# Designing a nanobody against a Stenotrophomonas CHAD domain-containing protein

The target is a CHAD domain-containing protein from Stenotrophomonas: MHALYLSATRTFFSQWSRRRALALRADRRLALGELARLEVHVGEIRSVLRSGGAFELSDALRGHAARFEAMASRFLREALPGRHDDRAGWRQLHQRAQDLNREYAQTRDELADGAAD

The starting nanobody, numbered sequentially along its chain, is: QVQLQESGGGLVQAGGSLRLSCAASGRTDSIAAMGWFRQAPGKEREFVATVFFLLGNTVYADFVKGRFTLSRDNAKNMVYLQMNSLKPEDTAVYYCGAITPPPGGGAYPPQWYWGQGTQVTVSS

Co-folded model of the target and the binder:
Amino acid sequence: MHALYLSATRTFFSQWSRRRALALRADRRLALGELARLEVHVGEIRSVLRSGGAFELSDALRGHAARFEAMASRFLREALPGRHDDRAGWRQLHQRAQDLNREYAQTRDELADGAAD
Amino acid sequence: QVQLQESGGGLVQAGGSLRLSCAASGRTDSIAAMGWFRQAPGKEREFVATVFFLLGNTVYADFVKGRFTLSRDNAKNMVYLQMNSLKPEDTAVYYCGAITPPPGGGAYPPQWYWGQGTQVTVSS
């Protein structure tokens, strides 16, 4: 009876540990995916700003796009190196990258609207 | 589609070094990041290192502690993992992974591709 109880307890902790490991792997994959997306978006803004030397963007719009690019580039350089082996660290990276990717979408829409004018 | 092929695994004594290579083929211009994961017997696959292609930023798992270096050869669509000061705990199958984020603002999740893996065995 005692041995069966200990065996059941060990089985429960093993399953719980596996679920935690799977959750960490998922959070890590999501964070890395959004960071890769953010890097692509930074490249797209840089391309617009460099080729946009020929475009008639307003000073305000050009400034906004440049500030977004600088902020996102700094985040990619400074937040990535470090200790992110736990779920909280990977979730924070994921959330921050998602927030920046949302801001990119608005910046892109503003650039498209401004170019059409 | 993206195909990944790992090489450079093998048997090495503790304290030794190995260099893993990953060759990407197919639609490689859509790859935004490549990296390495590993899976030891009886354990879950774990993150080792990733390089992001635009800025060249590299992220390492804490257990690496400067022992591994991830590098990229843009001209050859290759990434390399230089593994130094190897420990028996580093024994695993090492998988190359690639991330292709979809264009246009994130409506679809980024796509992951994986190689078949290469065995690294570190003996004491």

All structures and outcomes here come from computational prediction, and none has been confirmed by experiment.

## Variant 1

The nanobody changes are L to Y at position 55 in CDR2, with G to A at 104 and G to T at 105 in CDR3. L55 touches target E39 and L76, G104 has a backbone hydrogen bond with target R108, and G105 only grazes the target.

Predicted binding is greatly reduced, and the starting design remains the incumbent. The variant has no reliable placement, so contacts cannot explain the loss.

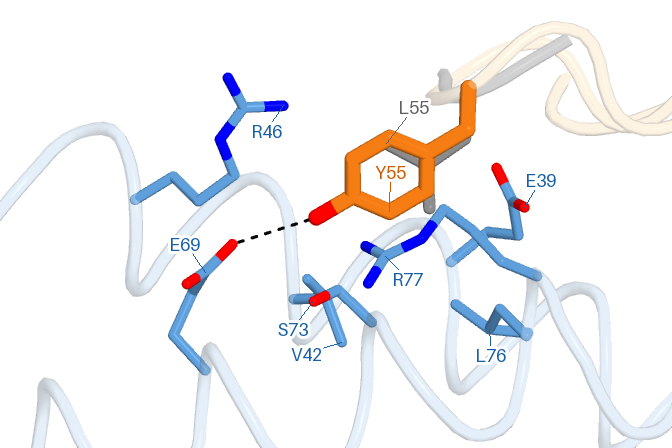
L to Y at position 55, with the old side chain gray, the new one orange, and target residues including E39, S73 and L76 blue. Each close-up shows one of several predicted models, with close polar atoms joined by dashes; only those that persist from model to model count as bonds in the text.

## Variant 2

This variant combines T to V at position 50 in CDR2 with I to G at 99 in CDR3. T50 brushes target L32, while I99 rests against target L32 and A36.

The modelled interface deteriorates sharply, leaving no dependable arrangement. Removing the side chain at 99 plausibly leaves a cavity over this hydrophobic patch.

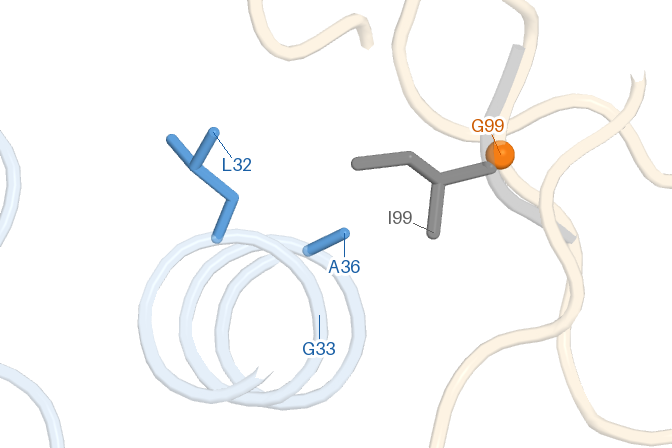
I to G at position 99, overlaid on the incumbent's pose beside target L32, G33 and A36.

## Variant 3

The changes are N to I at position 57 in CDR2 and P to V at 101 in CDR3. N57 hydrogen-bonds to the backbone of target L76 and touches target L80. P101 meets target A36 and R37.

Predicted binding is improved, and this becomes the incumbent. I57 lies against target L76, R77 and L80, while V101 adds target V40 to proline's contacts. Broader nonpolar contact seems to outweigh the lost hydrogen bonds, though neither change can be credited alone.

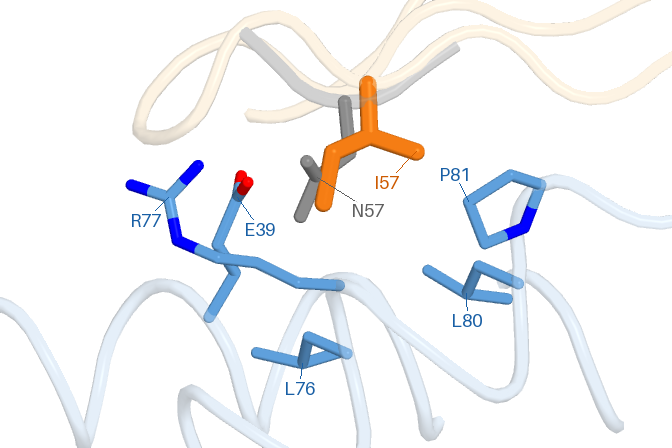
N to I at position 57, with target L76, R77 and L80.

## Variant 4

Next come F to L at position 52 and F to S at 53 in CDR2, with G to A at 106 in CDR3. F52 covers target L32, L35, A36 and L80. F53 and G106 have backbone hydrogen bonds with target E39 and R37, respectively.

The variant is inferior by the score. S53 keeps its bond, A106 does not, and L52 trades the hydrophobic patch for target E39. Leucine probably cannot span the surface that the ring covers.

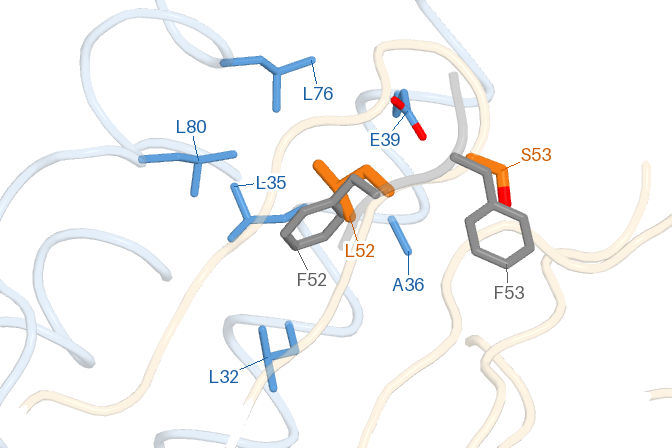
F to L at position 52 and F to S at 53, with target L32, E39 and L80.

## Variant 5

Here F to V at position 52 accompanies I to W at 99. Both original residues contact target L32 and A36.

Predicted binding is strongly reduced, and the nanobody's position is uncertain. Shrinking one side chain while enlarging the other may spoil their shared fit against the helix.

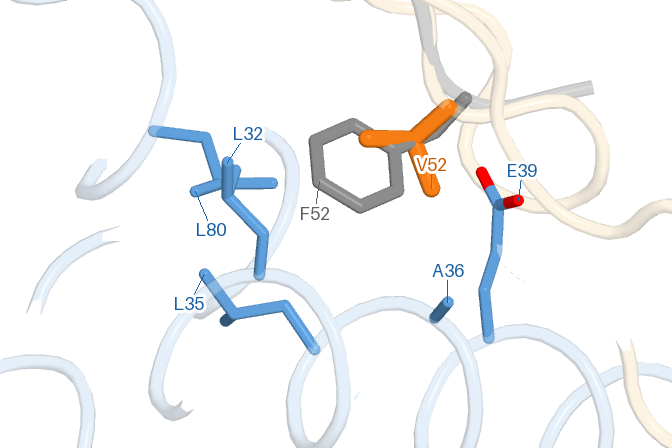
F to V at position 52, superimposed on the incumbent's pose near target L32, L35, A36 and L80.

## Variant 6

The changes are T to S at position 50, G to Y at 104 and G to K at 106. In the incumbent, T50 contacts target L32, while G104 and G106 have backbone hydrogen bonds with target E44 and R37.

The result is far inferior by the score. The new tyrosine reaches target R108, but S50 scarcely meets target L32 and K106 finds no lasting partner. Losing threonine's methyl group, or placing lysine near target arginines, could be responsible.

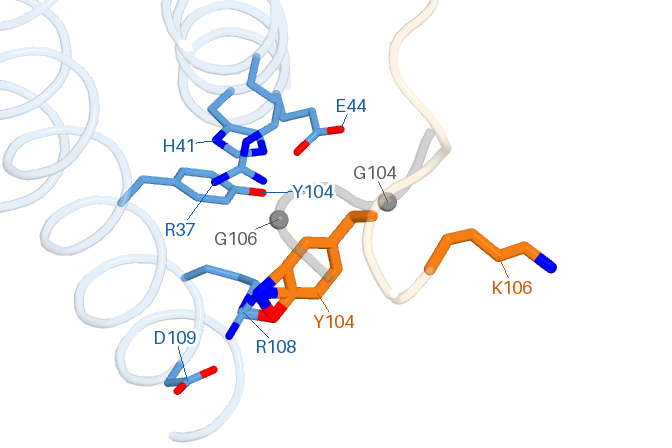
G to Y at position 104 and G to K at 106, with target R37, E44 and R108.

## Variant 7

This variant makes G to D at position 104 and G to W at 106, replacing the glycines bonded to target E44 and R37.

Predicted binding is essentially unchanged, so the incumbent stays. D104 has no persistent contact, W106 meets target N101, R102 and A105, and G105 gains a backbone hydrogen bond with target R37. This loop apparently can exchange contacts without net benefit.

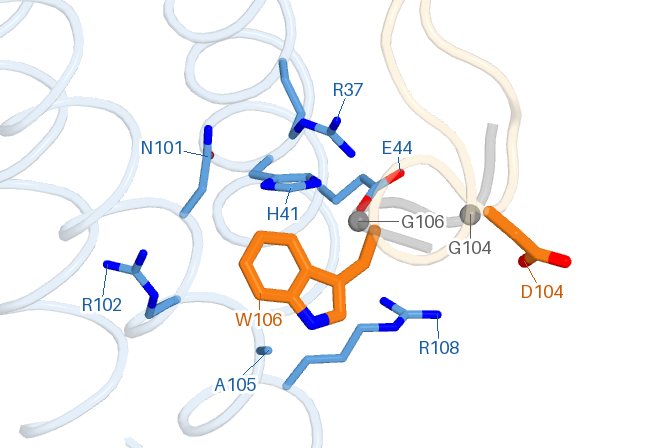
G to W at position 106 and G to D at 104, with target R37, E44, N101 and R102.

## Variant 8

The changes are F to L at position 53, V to P at 101 and G to D at 105. F53 has a backbone hydrogen bond with target E39, V101 touches target A36, R37 and V40, and G105 skims the surface around target R108.

The modelled interface deteriorates markedly. L53 and P101 preserve those contacts and D105 forms a salt bridge with target R108, but binder F47, T50 and F52 all lose target L32. The new charge pair probably cannot repay that loss.

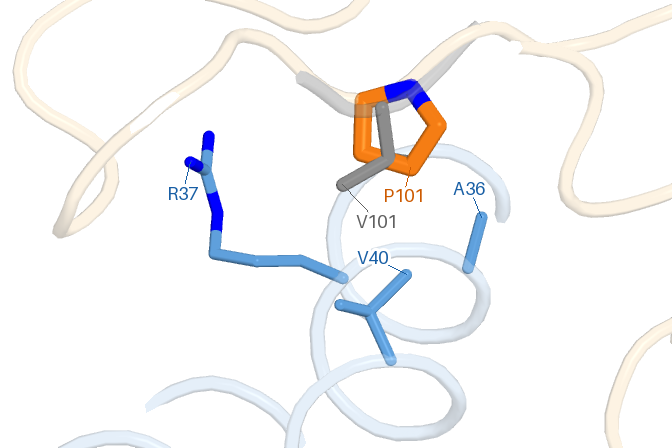
V to P at position 101, with target A36, R37 and V40.

## Variant 9

L to D at position 55 is paired with Y to R at 108 in CDR3. L55 contacts target E39, L76 and R77, and binder Y108 has a backbone hydrogen bond with target R37.

Predicted binding is greatly reduced, and no trustworthy complex emerges. Repulsion is a possible cause, since aspartate would sit near target E39 and arginine near target R37.

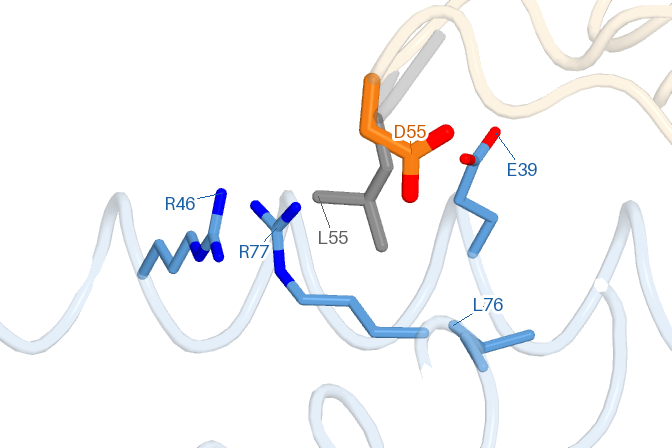
L to D at position 55, overlaid on the incumbent's pose beside target E39, L76 and R77.

## Variant 10

The changes are F to I at position 52 and G to L at 104. F52 occupies the patch between target L32 and L80, and G104 has its backbone bond with target E44.

This variant is far inferior by the score and cannot be placed reliably. Branched isoleucine may substitute poorly for the flat ring, although the change at 104 could contribute.

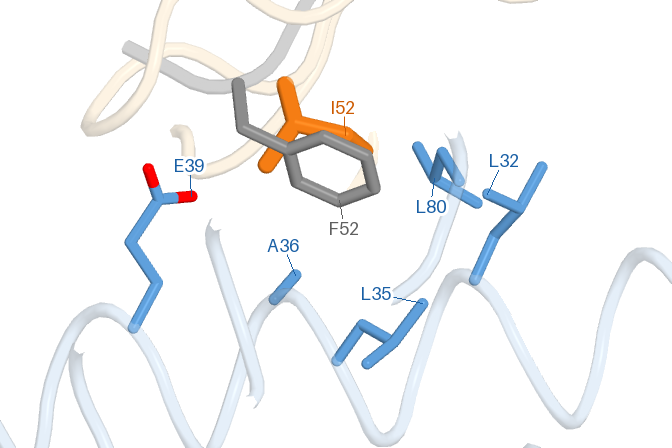
F to I at position 52, with target L32, L35, A36 and L80.

## Variant 11

This variant combines F to R at position 53, L to Y at 55 and, in CDR3, P to K at 103. F53 and L55 have backbone hydrogen bonds with target E39. L55 also lies against target E39, L76 and R77, while P103 grazes target E44.

The modelled interface improves, and all three changes enter the incumbent. Y55 gives up target E39, keeps target L76 and R77, and hydrogen-bonds to target S73. R53 retains its backbone bond, K103 has no stable partner, and binder T58 gains a backbone bond with target G82.

Tyrosine plausibly suits this site by offering a hydroxyl group beyond a nonpolar ring. However, the same change appears in variant 1, so its value may depend on the accompanying residues.

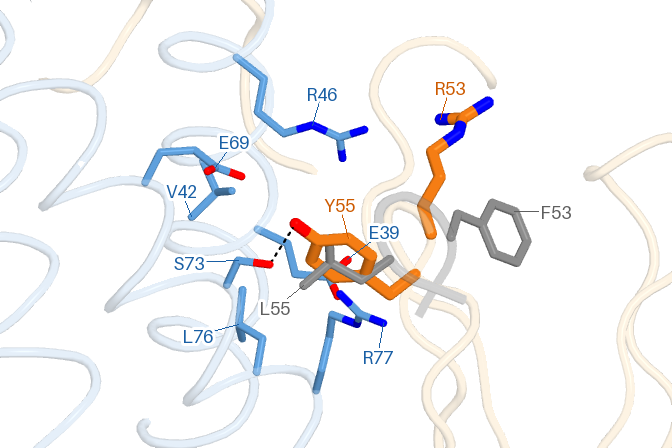
L to Y at position 55 and F to R at 53, with target E39, S73, L76 and R77.

## Variant 12

The changes are F to H at position 52, T to R at 58 in CDR2 and I to F at 99. F52 and I99 share target L32 and A36, while T58 pairs backbone to backbone with target G82.

Predicted binding is sharply reduced, with no credible placement. Histidine may be too polar for the patch, and the larger residues may crowd it.

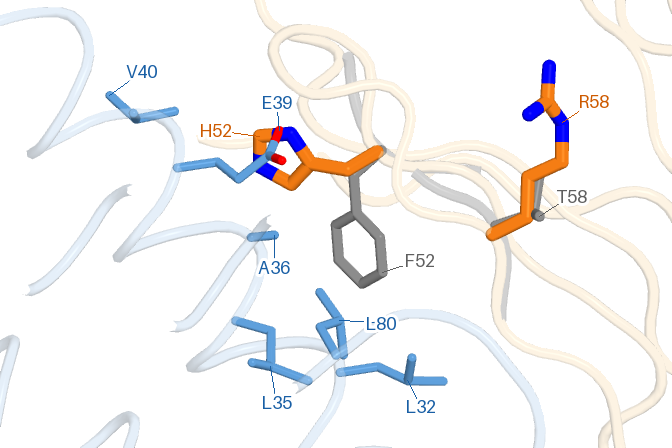
F to H at position 52 and T to R at 58, superimposed on the incumbent's pose with target L32, A36 and L80.

## Variant 13

Here the changes are L to I at position 54 and I to K at 57 in CDR2, with P to R at 110 in CDR3. L54 touches target E39, V42 and G43, I57 touches target L76, R77, L80 and P81, and P110 touches target G33 and R37.

The modelled interface deteriorates severely, and its geometry is unresolved. Positive charges introduced near target R77 and R37 are a plausible cause.

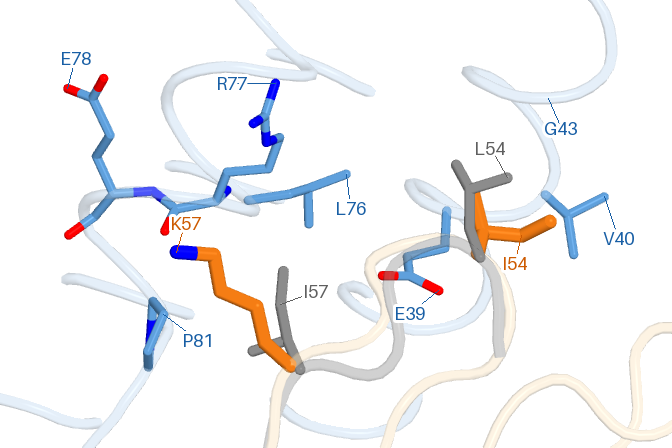
L to I at position 54 and I to K at 57, overlaid on the incumbent's pose with target E39, L76 and R77.

## Variant 14

This variant makes F to L at position 52, Y to L at 55 and G to V at 104. F52 covers the hydrophobic patch, Y55 bonds to target S73, and G104 now only brushes target E44.

It is far inferior by the score. L52 misses target L32, L35 and L80, L55 regains target E39 but loses target S73 and R77, and V104 makes no consistent contact. As in variant 4, uncovering the target leucines is a likely cost.

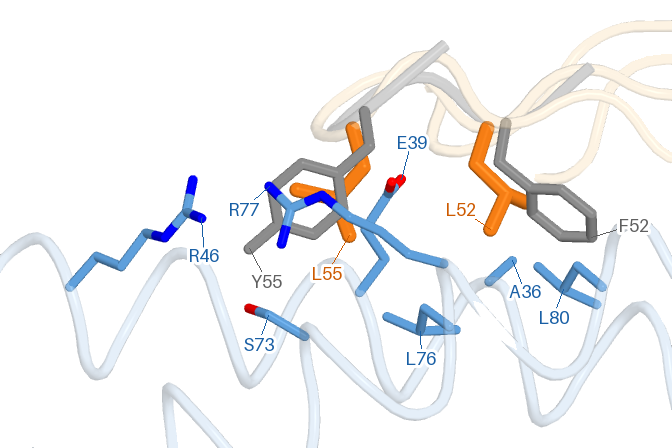
Y to L at position 55 and F to L at 52, with target E39, S73 and L80.

## Variant 15

The changes are I to M at position 99, G to P at 104 and P to Y at 110. I99 meets target L32 and A36, G104 grazes target E44, and P110 sits against target G33 and R37.

Predicted binding is greatly reduced, and no dependable contacts are available to explain it. Tyrosine may be too large for the close approach to target G33, or proline may distort the loop.

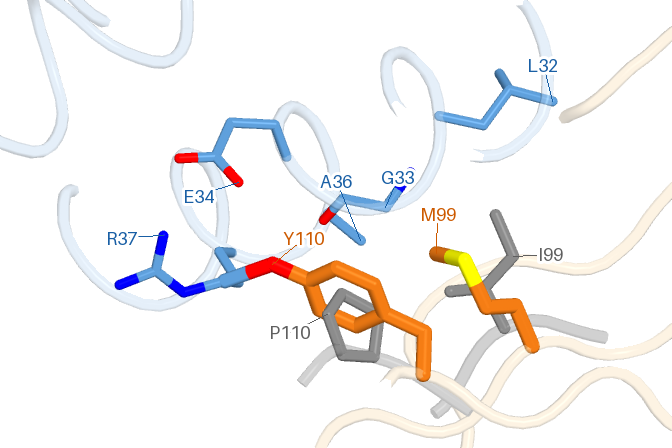
P to Y at position 110 and I to M at 99, with target L32, G33, A36 and R37.

## Variant 16

L to Y at position 54 joins Y to I at 55 and V to L at 101. L54 contacts target E39, V42 and G43, Y55 contacts target S73, L76 and R77, and V101 contacts target A36, R37 and V40.

The modelled interface deteriorates greatly. Y54 meets target E39 and V40, I55 shifts to target E39 and V42, and L101 loses target V40. Binder T50 and F52 also leave target L32, suggesting that CDR2 is displaced.

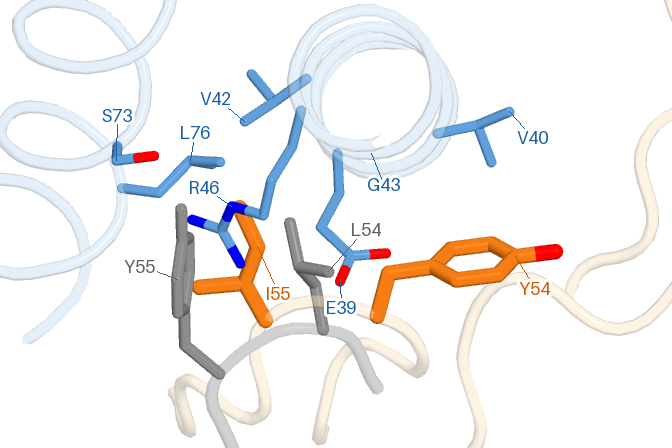
Y to I at position 55 and L to Y at 54, with target E39, V40, V42 and S73.

## Variant 17

The changes are L to F at position 54, Y to F at 55 and G to L at 106. L54 lies against target E39, V42 and G43, Y55 bonds to target S73, and G106 lightly touches target R37.

Predicted binding is reduced. F54 meets target E39 and V40, F55 meets target E39, V42, R46 and L76, and L106 reaches target R37, N101 and R102. These contacts apparently do not offset losing the bond to target S73 and the contacts of binder F37 and F52 with target L32.

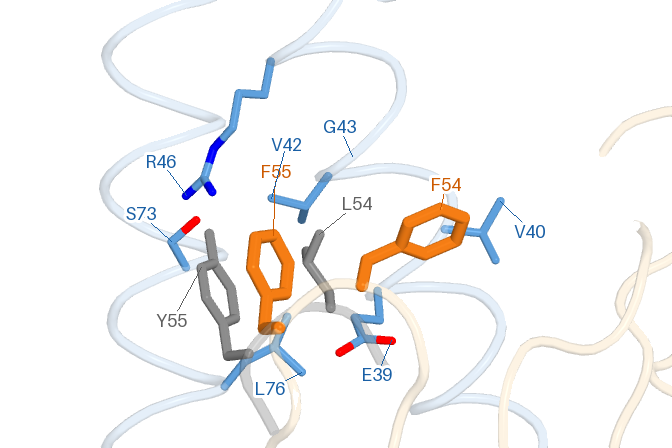
Y to F at position 55 and L to F at 54, with target E39, R46, S73 and L76.

## What the target wants from a binder

The best design overall is variant 11: QVQLQESGGGLVQAGGSLRLSCAASGRTDSIAAMGWFRQAPGKEREFVATVFRLYGITVYADFVKGRFTLSRDNAKNMVYLQMNSLKPEDTAVYYCGAITVPKGGGAYPPQWYWGQGTQVTVSS

It carries F to R at position 53, L to Y at 55, N to I at 57, P to V at 101 and P to K at 103. It is far superior to the start by the score, and its interface is predicted with moderate confidence.

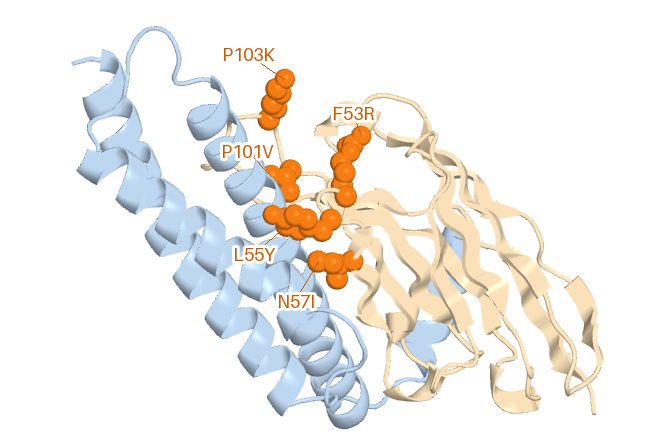
The final complex, with the target pale blue, the binder pale orange and side chains that differ from the start as orange spheres.

Because every variant combines changes, preferences at single positions are inferences. The predictions chiefly favor covering target L32, L35, A36 and L80 with binder F52, supported by I99, T50 and the aromatic F37, F47 and W112. Every variant replacing F52 or I99 is inferior by the score.

Around this core, they favor aliphatic side chains at binder 54, 57 and 101, compact proline at 110, and tyrosine at 55 reaching target S73. Binder 53 and 54 keep backbone hydrogen bonds with target E39 across several side chains.

The predictions argue against shrinking or polarizing binder 52, resizing 99, and placing like charges near target E39, R37 or R77. New contacts from binder 104 to 106 bring no predicted gain in these combinations, so keeping target L32 covered takes priority.